# Fitting an antibody to the acidic helices of a VRR-NUC protein

A surface that mixes carboxylates with hydrophobic side chains is awkward to cover. Burying a charge costs water that a polar partner must replace, while the greasy patches beside it call for close nonpolar contact. That was the problem on this VRR-NUC domain-containing protein from Actinomycetes, where acid-rich helices lie next to a short stretch of strand.

Target sequence: MSAWVRRNTAVESDVEKHLLAACRQAGFLCLKFTSPARSGVPDRALITKAATVFVELKRPGQTPRRQQEEMQKKMRRAGAVVANASTVAEVEALVDELVSFNENCPTLHETGLGS

Starting antibody Fv: VH: QVQLQQSDAELVKPGASVKISCKASGYFFTLYAIHWVKQKPEQGLEWIGYIRAITDEIKYNEKFKGKATLTADKSSSTAYMQLNSLTSEDSAVYFCKMGRIGYWGQGTTLTVSS VL: DIVMTQSQKFMSTSLGNRVSVTCKASQNIGSYLAWFQQKPGQSPKTLIYSATTRFSGVPDRFTGSGSGTDFTLTINNVQSEDLAEYFCQQYKSFPYTFGGGTKLEIK

Computed backbone of the complex, before any changes:
């Protein structure tokens, strides 16, 4: 961890910074996910060719877990893939798993999609 | 945190079948491929295959096709490996592992003895 | 199948020394190589992936190097807790395959 850490800045946590960097390196889109009318949604949506994965990033001293758990249950019941990560190692494993999944997916239509 | 809890050691007779379980906690059972690995002291480590529960994608090492059958139960976050027609060559420690570079279960010792 | 060869099955060293464990692939695997540590009576633990990247929590005295077919795990300043067996694994092509292992002993 760097010698200075800023709480409540626009800068994400070290875990989130690693997620963004790993996704950029893998060619995955890592978007902030929000729902103004709903609480407890995961922090990020990771868009890949093979799957969209919603990611909740856990930090020490976190907000209430019950709301997050109930929302994740609802999202999974509706068919979403929801992941949690709280360490750099978990982020690295998650992104590598998505790389592996994309490498092993059946070929999409042979057209090259532009985005 | 991620934990993989495997079923207890098994002592079985030749010709029998066993089903070893691997329960994931701390999450993402459906997305992560669950890999299975065999370890014998003389033969080292052998990759058996994996199952990815979200798509039911299964890959086997050709050496273990017909010997091992991989399944998963999403509702209990548990992966299974069934080993059929057991012989003494199947006596080993079997590990599950979450992802290619992820975490290992504690291992399940299988002893096939007449 | 890609054969992974660890030519040394056993190595002995003293505390504080530097040791190198080698692994050779029978064909080019790029950087799709991992190193695992297995202490007696325990399951393996990931040390290195992508040939050179330390897994989180792994001391920086463990370093991985190499690409293509020749790979090395280097342990600097060997500690007593480094008594273990070390395996390489390729994950470029199915079936994934492991090296035969190298047992490190402390004199």
């Amino acid at each position: 961890m760097s010698a200075w850490v800023r709480r409540n800045t626009a800068v994400e946590s070290d875990v989130e910074k690693h997620l963004l960097a790993a996704c950029r390196q893998a060619g995955f889109l890592c978007l902030k996910f929000t729902s103004p009318a709903r609480s407890g949604v995961p922090d990020r949506a990771l868009i890949t060719k093979a799957a969209t994965v919603f990611v909740e990033l856990k930090r020490p001293g976190q907000t209430p877990r019950r709301q997050q758990e109930e929302m994740q249950k609802k999202m999974r019941r509706a068919g979403a893939v929801v992941a949690n990560a709280s360490t750099v190692a978990e982020v690295e494993a998650l992104v590598d798993e998505l790389v592996s999944f994309n490498e092993n997916c059946p070929t999409l239509h042979e057209t090259g999609l532009g985005s | 945190q991620v934990q993989l809890q495997q079923s207890d050691a098994e002592l079985v007779k030749p010709g029998a079948s066993v089903k070893i379980s691997c329960k994931a906690s701390g999450y993402f059972f459906t997305l992560y491929a669950i890999h299975w690995v065999k370890q014998k002291p003389e033969q080292g480590l052998e990759w058996i295959g994996y199952i990815r529960a979200i798509t039911d994608e299964i890959k086997y090492n050709e050496k273990f096709k017909g010997k091992a059958t991989l399944t998963a139960d999403k509702s209990s976050s548990t992966a299974y490996m069934q080993l059929n027609s057991l012989t003494s060559e199947d006596s080993a420690v079997y590990f599950c592992k979450m992802g290619r570079i992820g975490y290992w279960g504690q291992g399940t010792t299988l002893t096939v003895s007449s | 199948d890609i054969v992974m060869t660890q030519s040394q099955k056993f190595m002995s060293t003293s505390l504080g020394n530097r040791v190198s464990v080698t692994c050779k692939a029978s064909q080019n695997i790029g950087s799709y190589l991992a190193w695992f540590q297995q202490k007696p009576g325990q399951s393996p633990k990931t040390l290195i992936y992508s040939a050179t990247t330390r897994f989180s929590g792994v001391p920086d005295r463990f370093t991985g190097s190499g690409s293509g077919t020749d790979f090395t795990l280097t342990i600097n300043n060997v500690q007593s807790e480094d008594l273990a067996e070390y395996f390489c694994q390729q994950y470029k092509s199915f079936p994934y395959t492991f090296g035969g292992g190298t047992k490190l002993e402390i004199k």

All structures and binding effects here were model predictions, and experiments might disagree. Numbering runs sequentially along each chain. Antibody residues are marked heavy or light, and unmarked residues belong to the target. Each mutant was built on and compared with the template, meaning the best design up to that point.

## The acidic helix and its flanks

Heavy A33V/R100K with light F55E was predicted to make the binder much less potent than the starting template. Heavy R100 had bridged D96 and E103, heavy A33 had hydrogen-bonded to E97 through its backbone, and light F55 had rested against A89. The mutant had no reliable pose, though adding a glutamate near an acidic surface was one plausible liability.

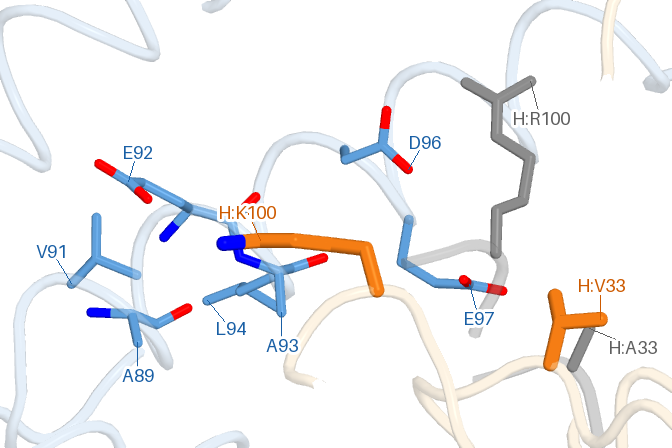
Heavy R100K and A33V laid onto the earlier pose near D96 and E97, with old side chains gray, new ones orange and target residues blue. Only one of the repeated predictions is pictured each time, with dashes for its possible hydrogen bonds; the text follows the consensus of the predictions, so the two can differ.

Heavy F28D/Y32F/T55N gave a better predicted binder and became the template. Heavy F32 kept the tyrosine's contacts with A93, L94 and E97, losing the hydrogen bond to the L94 backbone. Heavy N55 still met F101, while heavy D28 traded contact with N84 for a faint approach to R76, V81 and V82. These contacts did not clearly explain the gain.

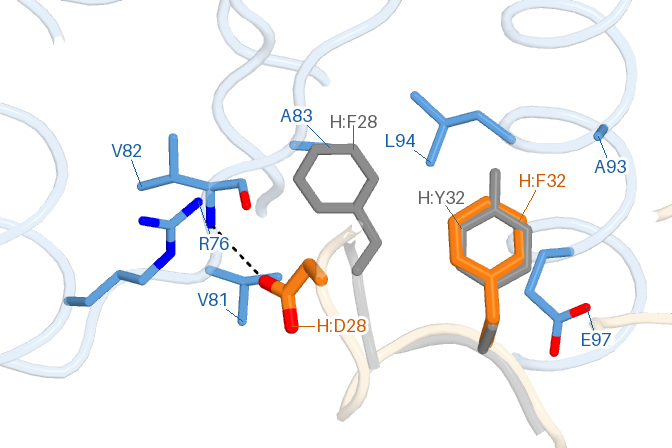
Heavy Y32F and F28D beside R76, A93, L94 and E97.

Heavy E57S/R100I with light F94H strongly destabilized the modelled complex. No dependable pose emerged, but isoleucine could not have reproduced heavy R100's salt bridge and backbone hydrogen bond to D96. Light F94's contact with N104 was also at stake, whereas heavy E57 had been peripheral.

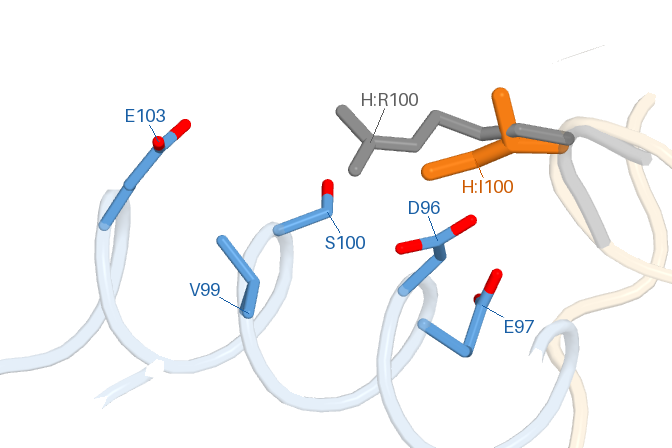
Heavy R100I near D96, S100 and E103.

Heavy K59Q/G99N/R100H was predicted to lower affinity sharply. Heavy N99 gained a hydrogen bond to E97, and heavy Q59 stayed out of contact. Heavy H100 hydrogen-bonded to D96 but lost the salt bridge and the S100 contact, suggesting that a shorter, mostly neutral histidine was a poor stand-in for arginine.

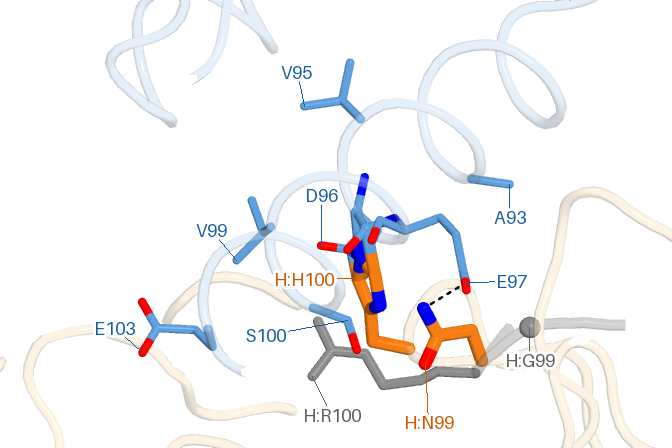
Heavy R100H and G99N near D96, E97 and S100.

Heavy F32N/I101K with light Y49Q fell far behind the template in predicted binding. Heavy K101 formed a salt bridge with D96 in place of the isoleucine's contact with A93. However, heavy N32 lost A93 and L94, and light Q49 lost E92. The new charge pair apparently could not repay the missing packing.

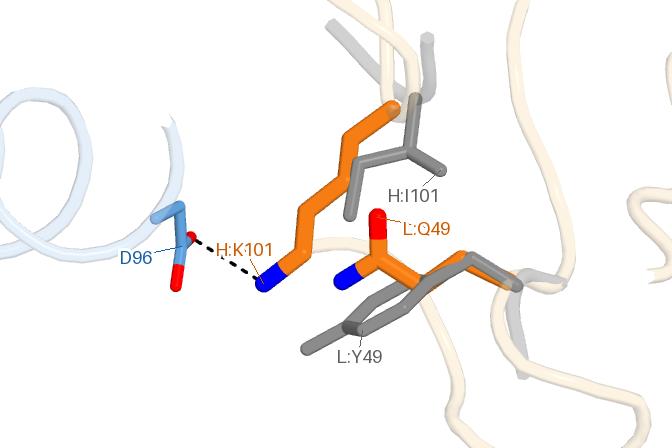
Heavy I101K and light Y49Q with D96, the old binder laid onto the new pose.

Heavy A33N/R100Y with light F55M was expected to leave the binder far less potent. It could not be placed with confidence. Tyrosine offered D96 no positive charge, but the contacts of heavy A33 with E97 and light F55 with A89 may also have suffered.

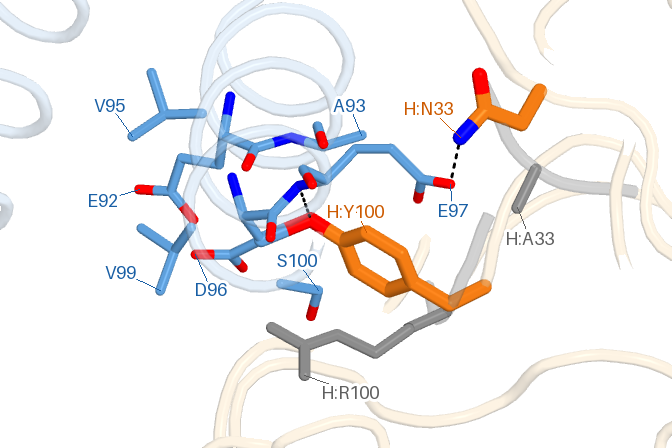
Heavy R100Y and A33N near D96, E97 and S100.

## The heavy chain from the strand to F101

Heavy L31V/R52S/E57Y made a much worse predicted binder. Heavy R52 had paired with E97, hydrogen-bonded to S100 and lain against F101, and serine kept only a trace of the F101 contact. That seemed the likeliest cost, since heavy V31 merely exchanged V53 for A83 and heavy Y57 remained marginal.

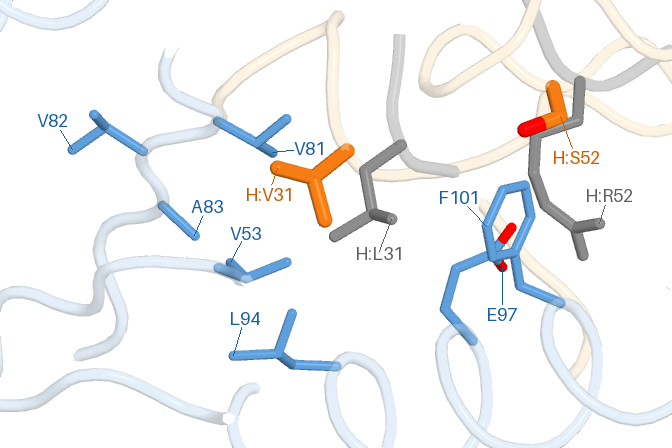
Heavy L31V and R52S near V53, A83, E97 and F101.

Heavy D28L/N55V with light F94Y greatly destabilized the predicted complex. The original residues had sat loosely near R76, against F101 and against N104, respectively. Without a trustworthy pose for the mutant, the contacts could not explain the drop.

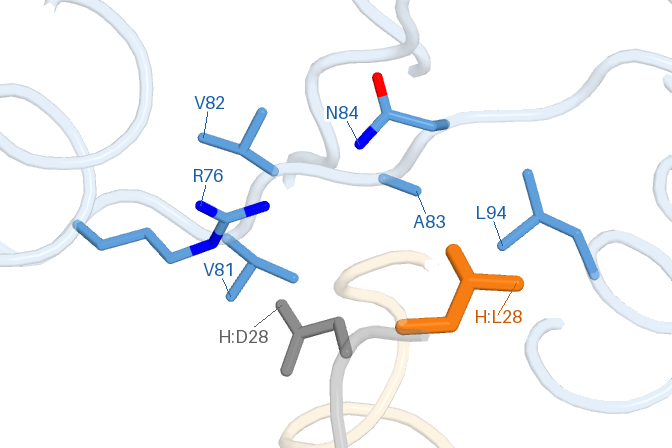
Heavy D28L near R76, V81 and V82.

Heavy D28M/F32R/E57Y came out as strongly affinity-lowering in the prediction. Heavy M28 reached L94, heavy Y57 grazed E110, and heavy R32 touched E97 without a salt bridge, giving up A93 and L94. The pose shifted and contacts with V53 and E92 vanished, perhaps because arginine suited the nonpolar patch poorly.

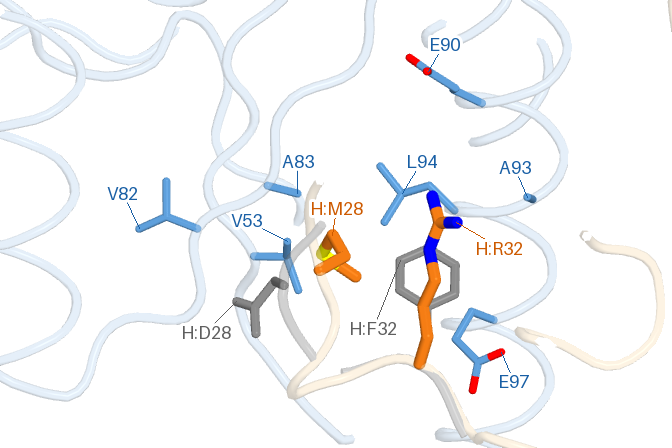
Heavy F32R and D28M near A93, L94 and E97.

Heavy L31P/R52F/I101D badly underperformed the template in computed binding and yielded no credible pose. It removed the arginine that paired with E97, put a carboxylate where isoleucine had met A93 among the target's acids, and constrained the loop that had touched V53. Any of these could have hurt.

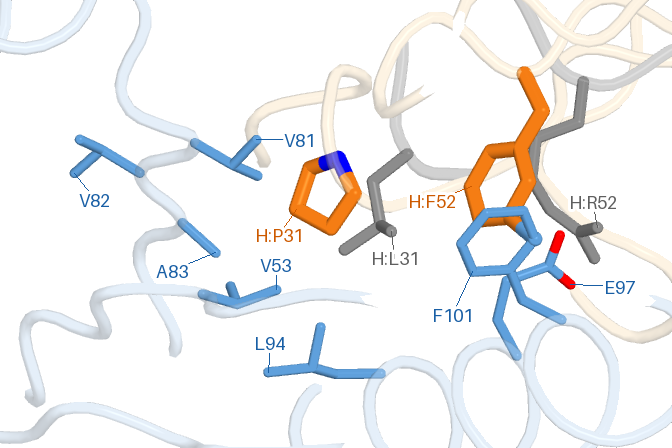
Heavy L31P and R52F near V53, E97 and F101.

## The rim around F101 and E103

Heavy N55Q/E57G with light Y32S was predicted to make the binder less potent. Heavy Q55 kept the F101 contact, and heavy L31 gained one with A83. Heavy G57 and light S32 lost their predecessors' glancing contacts with F101, N104 and E103. Thinning this rim may have carried a cost, though the contacts changed little.

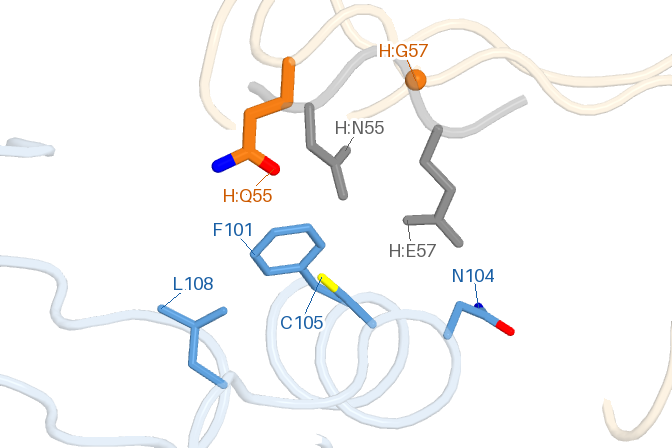
Heavy N55Q and E57G near F101 and N104.

Heavy A33P/N55G with light F55G produced a far poorer predicted binder, with no convincing pose. Proline lacks the backbone NH with which heavy A33 probably bonded to E97, and the glycines removed side chains that had covered F101 and A89.

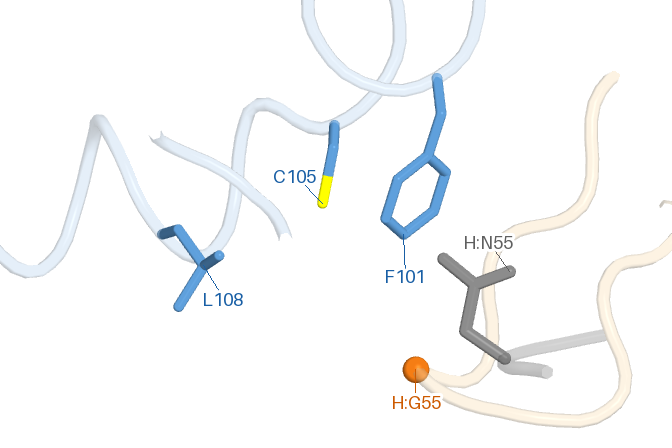
Heavy N55G near F101, C105 and L108.

Heavy T30P/I54L with light Y32R stabilized the modelled complex and became the new template. Light R32 formed a salt bridge with E103, which tyrosine had only brushed. Heavy L54 preserved the contacts with V81 and F101, heavy P30 made no lasting contact, and heavy L31 lost V53. The added charge pair was an appealing explanation, although no mutant isolated it.

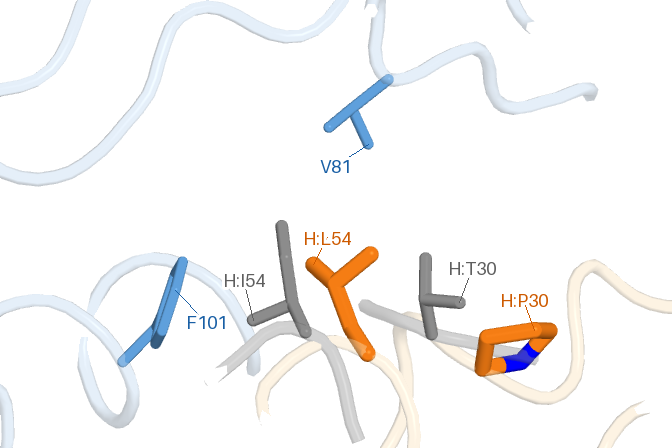
Heavy I54L and T30P with V81 and F101.

## From R76 back across the helix

Heavy D28K/A33V/Y103N was predicted to reduce affinity greatly. In the new template, heavy D28 formed a salt bridge with R76, touched A83 and hydrogen-bonded to the N84 backbone. Lysine instead brought like charges together, a probable penalty. Heavy V33 also lost the backbone bond to E97, heavy F32 slipped off A93 and E97, and heavy N103 lost a faint contact with A89.

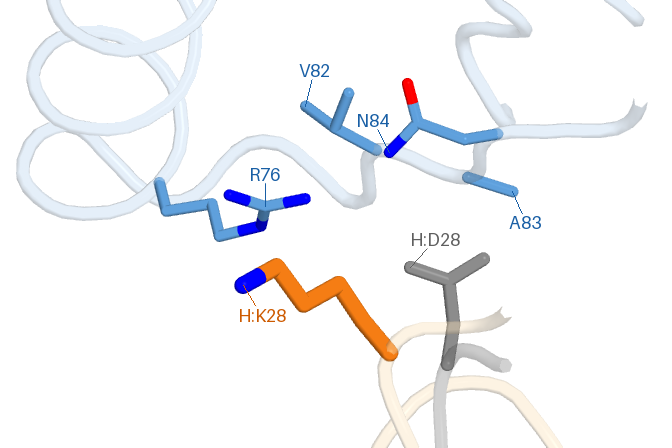
Heavy D28K near R76, A83 and N84.

Heavy D28G/L54P/E57L trailed the template by a wide margin in predicted binding. Heavy G28 gave up the R76 salt bridge, heavy P54 left V81 and F101, and heavy L57 made no stable contact. Hydrogen bonds to N104 and E92 disappeared too. New contacts between the heavy chain's N-terminus and E90 apparently did not compensate.

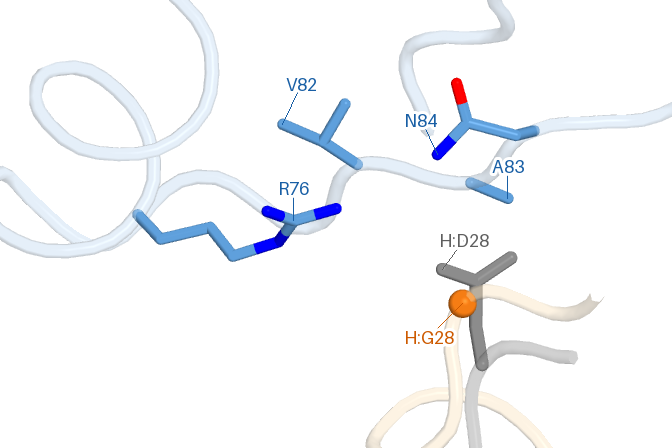
Heavy D28G near R76, V82, A83 and N84.

Heavy F32L/A33L with light S56A was expected to make the binder much less potent. Light A56 added contact with V88 and a backbone hydrogen bond to E92, and heavy L33 kept its bond to E97. But heavy L32 no longer reached A93 or L94, and hydrogen bonds to N84 and N104 were lost. The reshaped heavy loop may have seated the whole antibody less well.

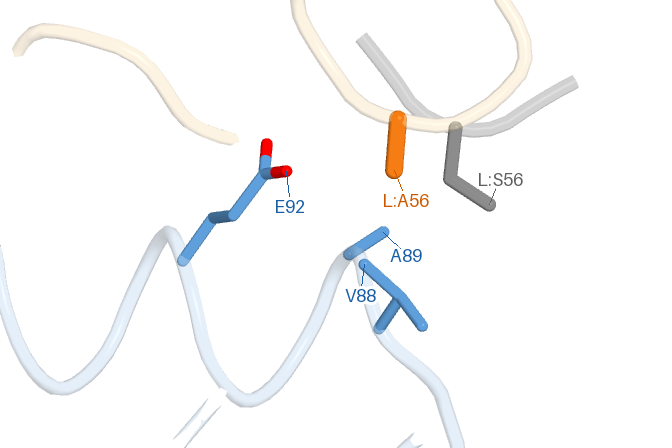
Light S56A near V88, A89 and E92.

Heavy R52L/N55Y/R100K gave a much weaker predicted binder that could not be reliably positioned. It replaced the arginines serving E97, D96 and E103, and enlarged a side chain beside F101. Lysine retained a charge but lacked arginine's broad hydrogen-bonding group, though its share of the loss was unknown.

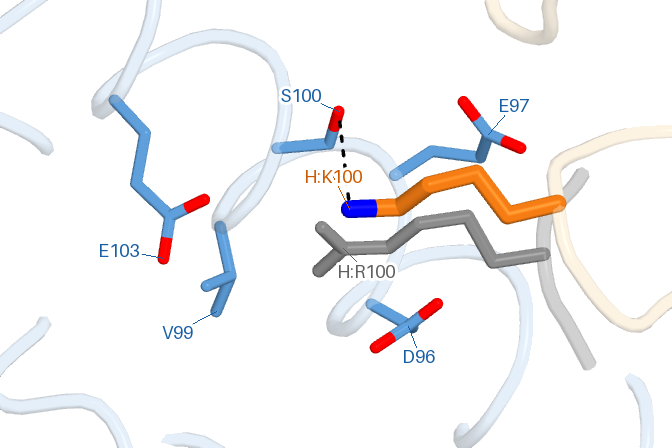
Heavy R100K near D96, S100 and E103.

## The whole interface

The best design carried heavy F28D/T30P/Y32F/I54L/T55N and light Y32R. Its predicted binding was far better than that of the starting antibody, with moderate confidence in the interface.

Final sequence: VH: QVQLQQSDAELVKPGASVKISCKASGYDFPLFAIHWVKQKPEQGLEWIGYIRALNDEIKYNEKFKGKATLTADKSSSTAYMQLNSLTSEDSAVYFCKMGRIGYWGQGTTLTVSS VL: DIVMTQSQKFMSTSLGNRVSVTCKASQNIGSRLAWFQQKPGQSPKTLIYSATTRFSGVPDRFTGSGSGTDFTLTINNVQSEDLAEYFCQQYKSFPYTFGGGTKLEIK

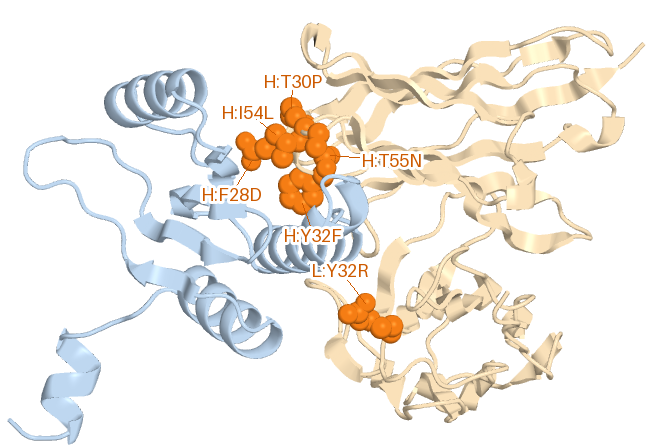
The final complex, with the target pale blue, the binder pale orange and side chains that differ from the start as orange spheres.

Because substitutions always came in groups, the preferences at single positions were inferences. The predictions favored arginines facing the acidic helix: heavy R52 for E97, heavy R100 for D96 and E103, and light R32 for E103. At the basic R76, they favored the opposite charge, heavy D28.

Between the charges, the models preferred an aromatic ring at heavy 32 over A93 and L94, a small alanine at heavy 33 with its backbone bonded to E97, and aliphatic side chains at heavy 54 for V81 and F101 and at heavy 101 for A93. Light Y49, light F55 and heavy Y50 completed the edges at E92, A89 and N104.

The predictions argued against replacing heavy R52 or R100, enlarging heavy A33, putting a positive charge beside R76, or trading the packing on A93 and L94 for extra polar contacts.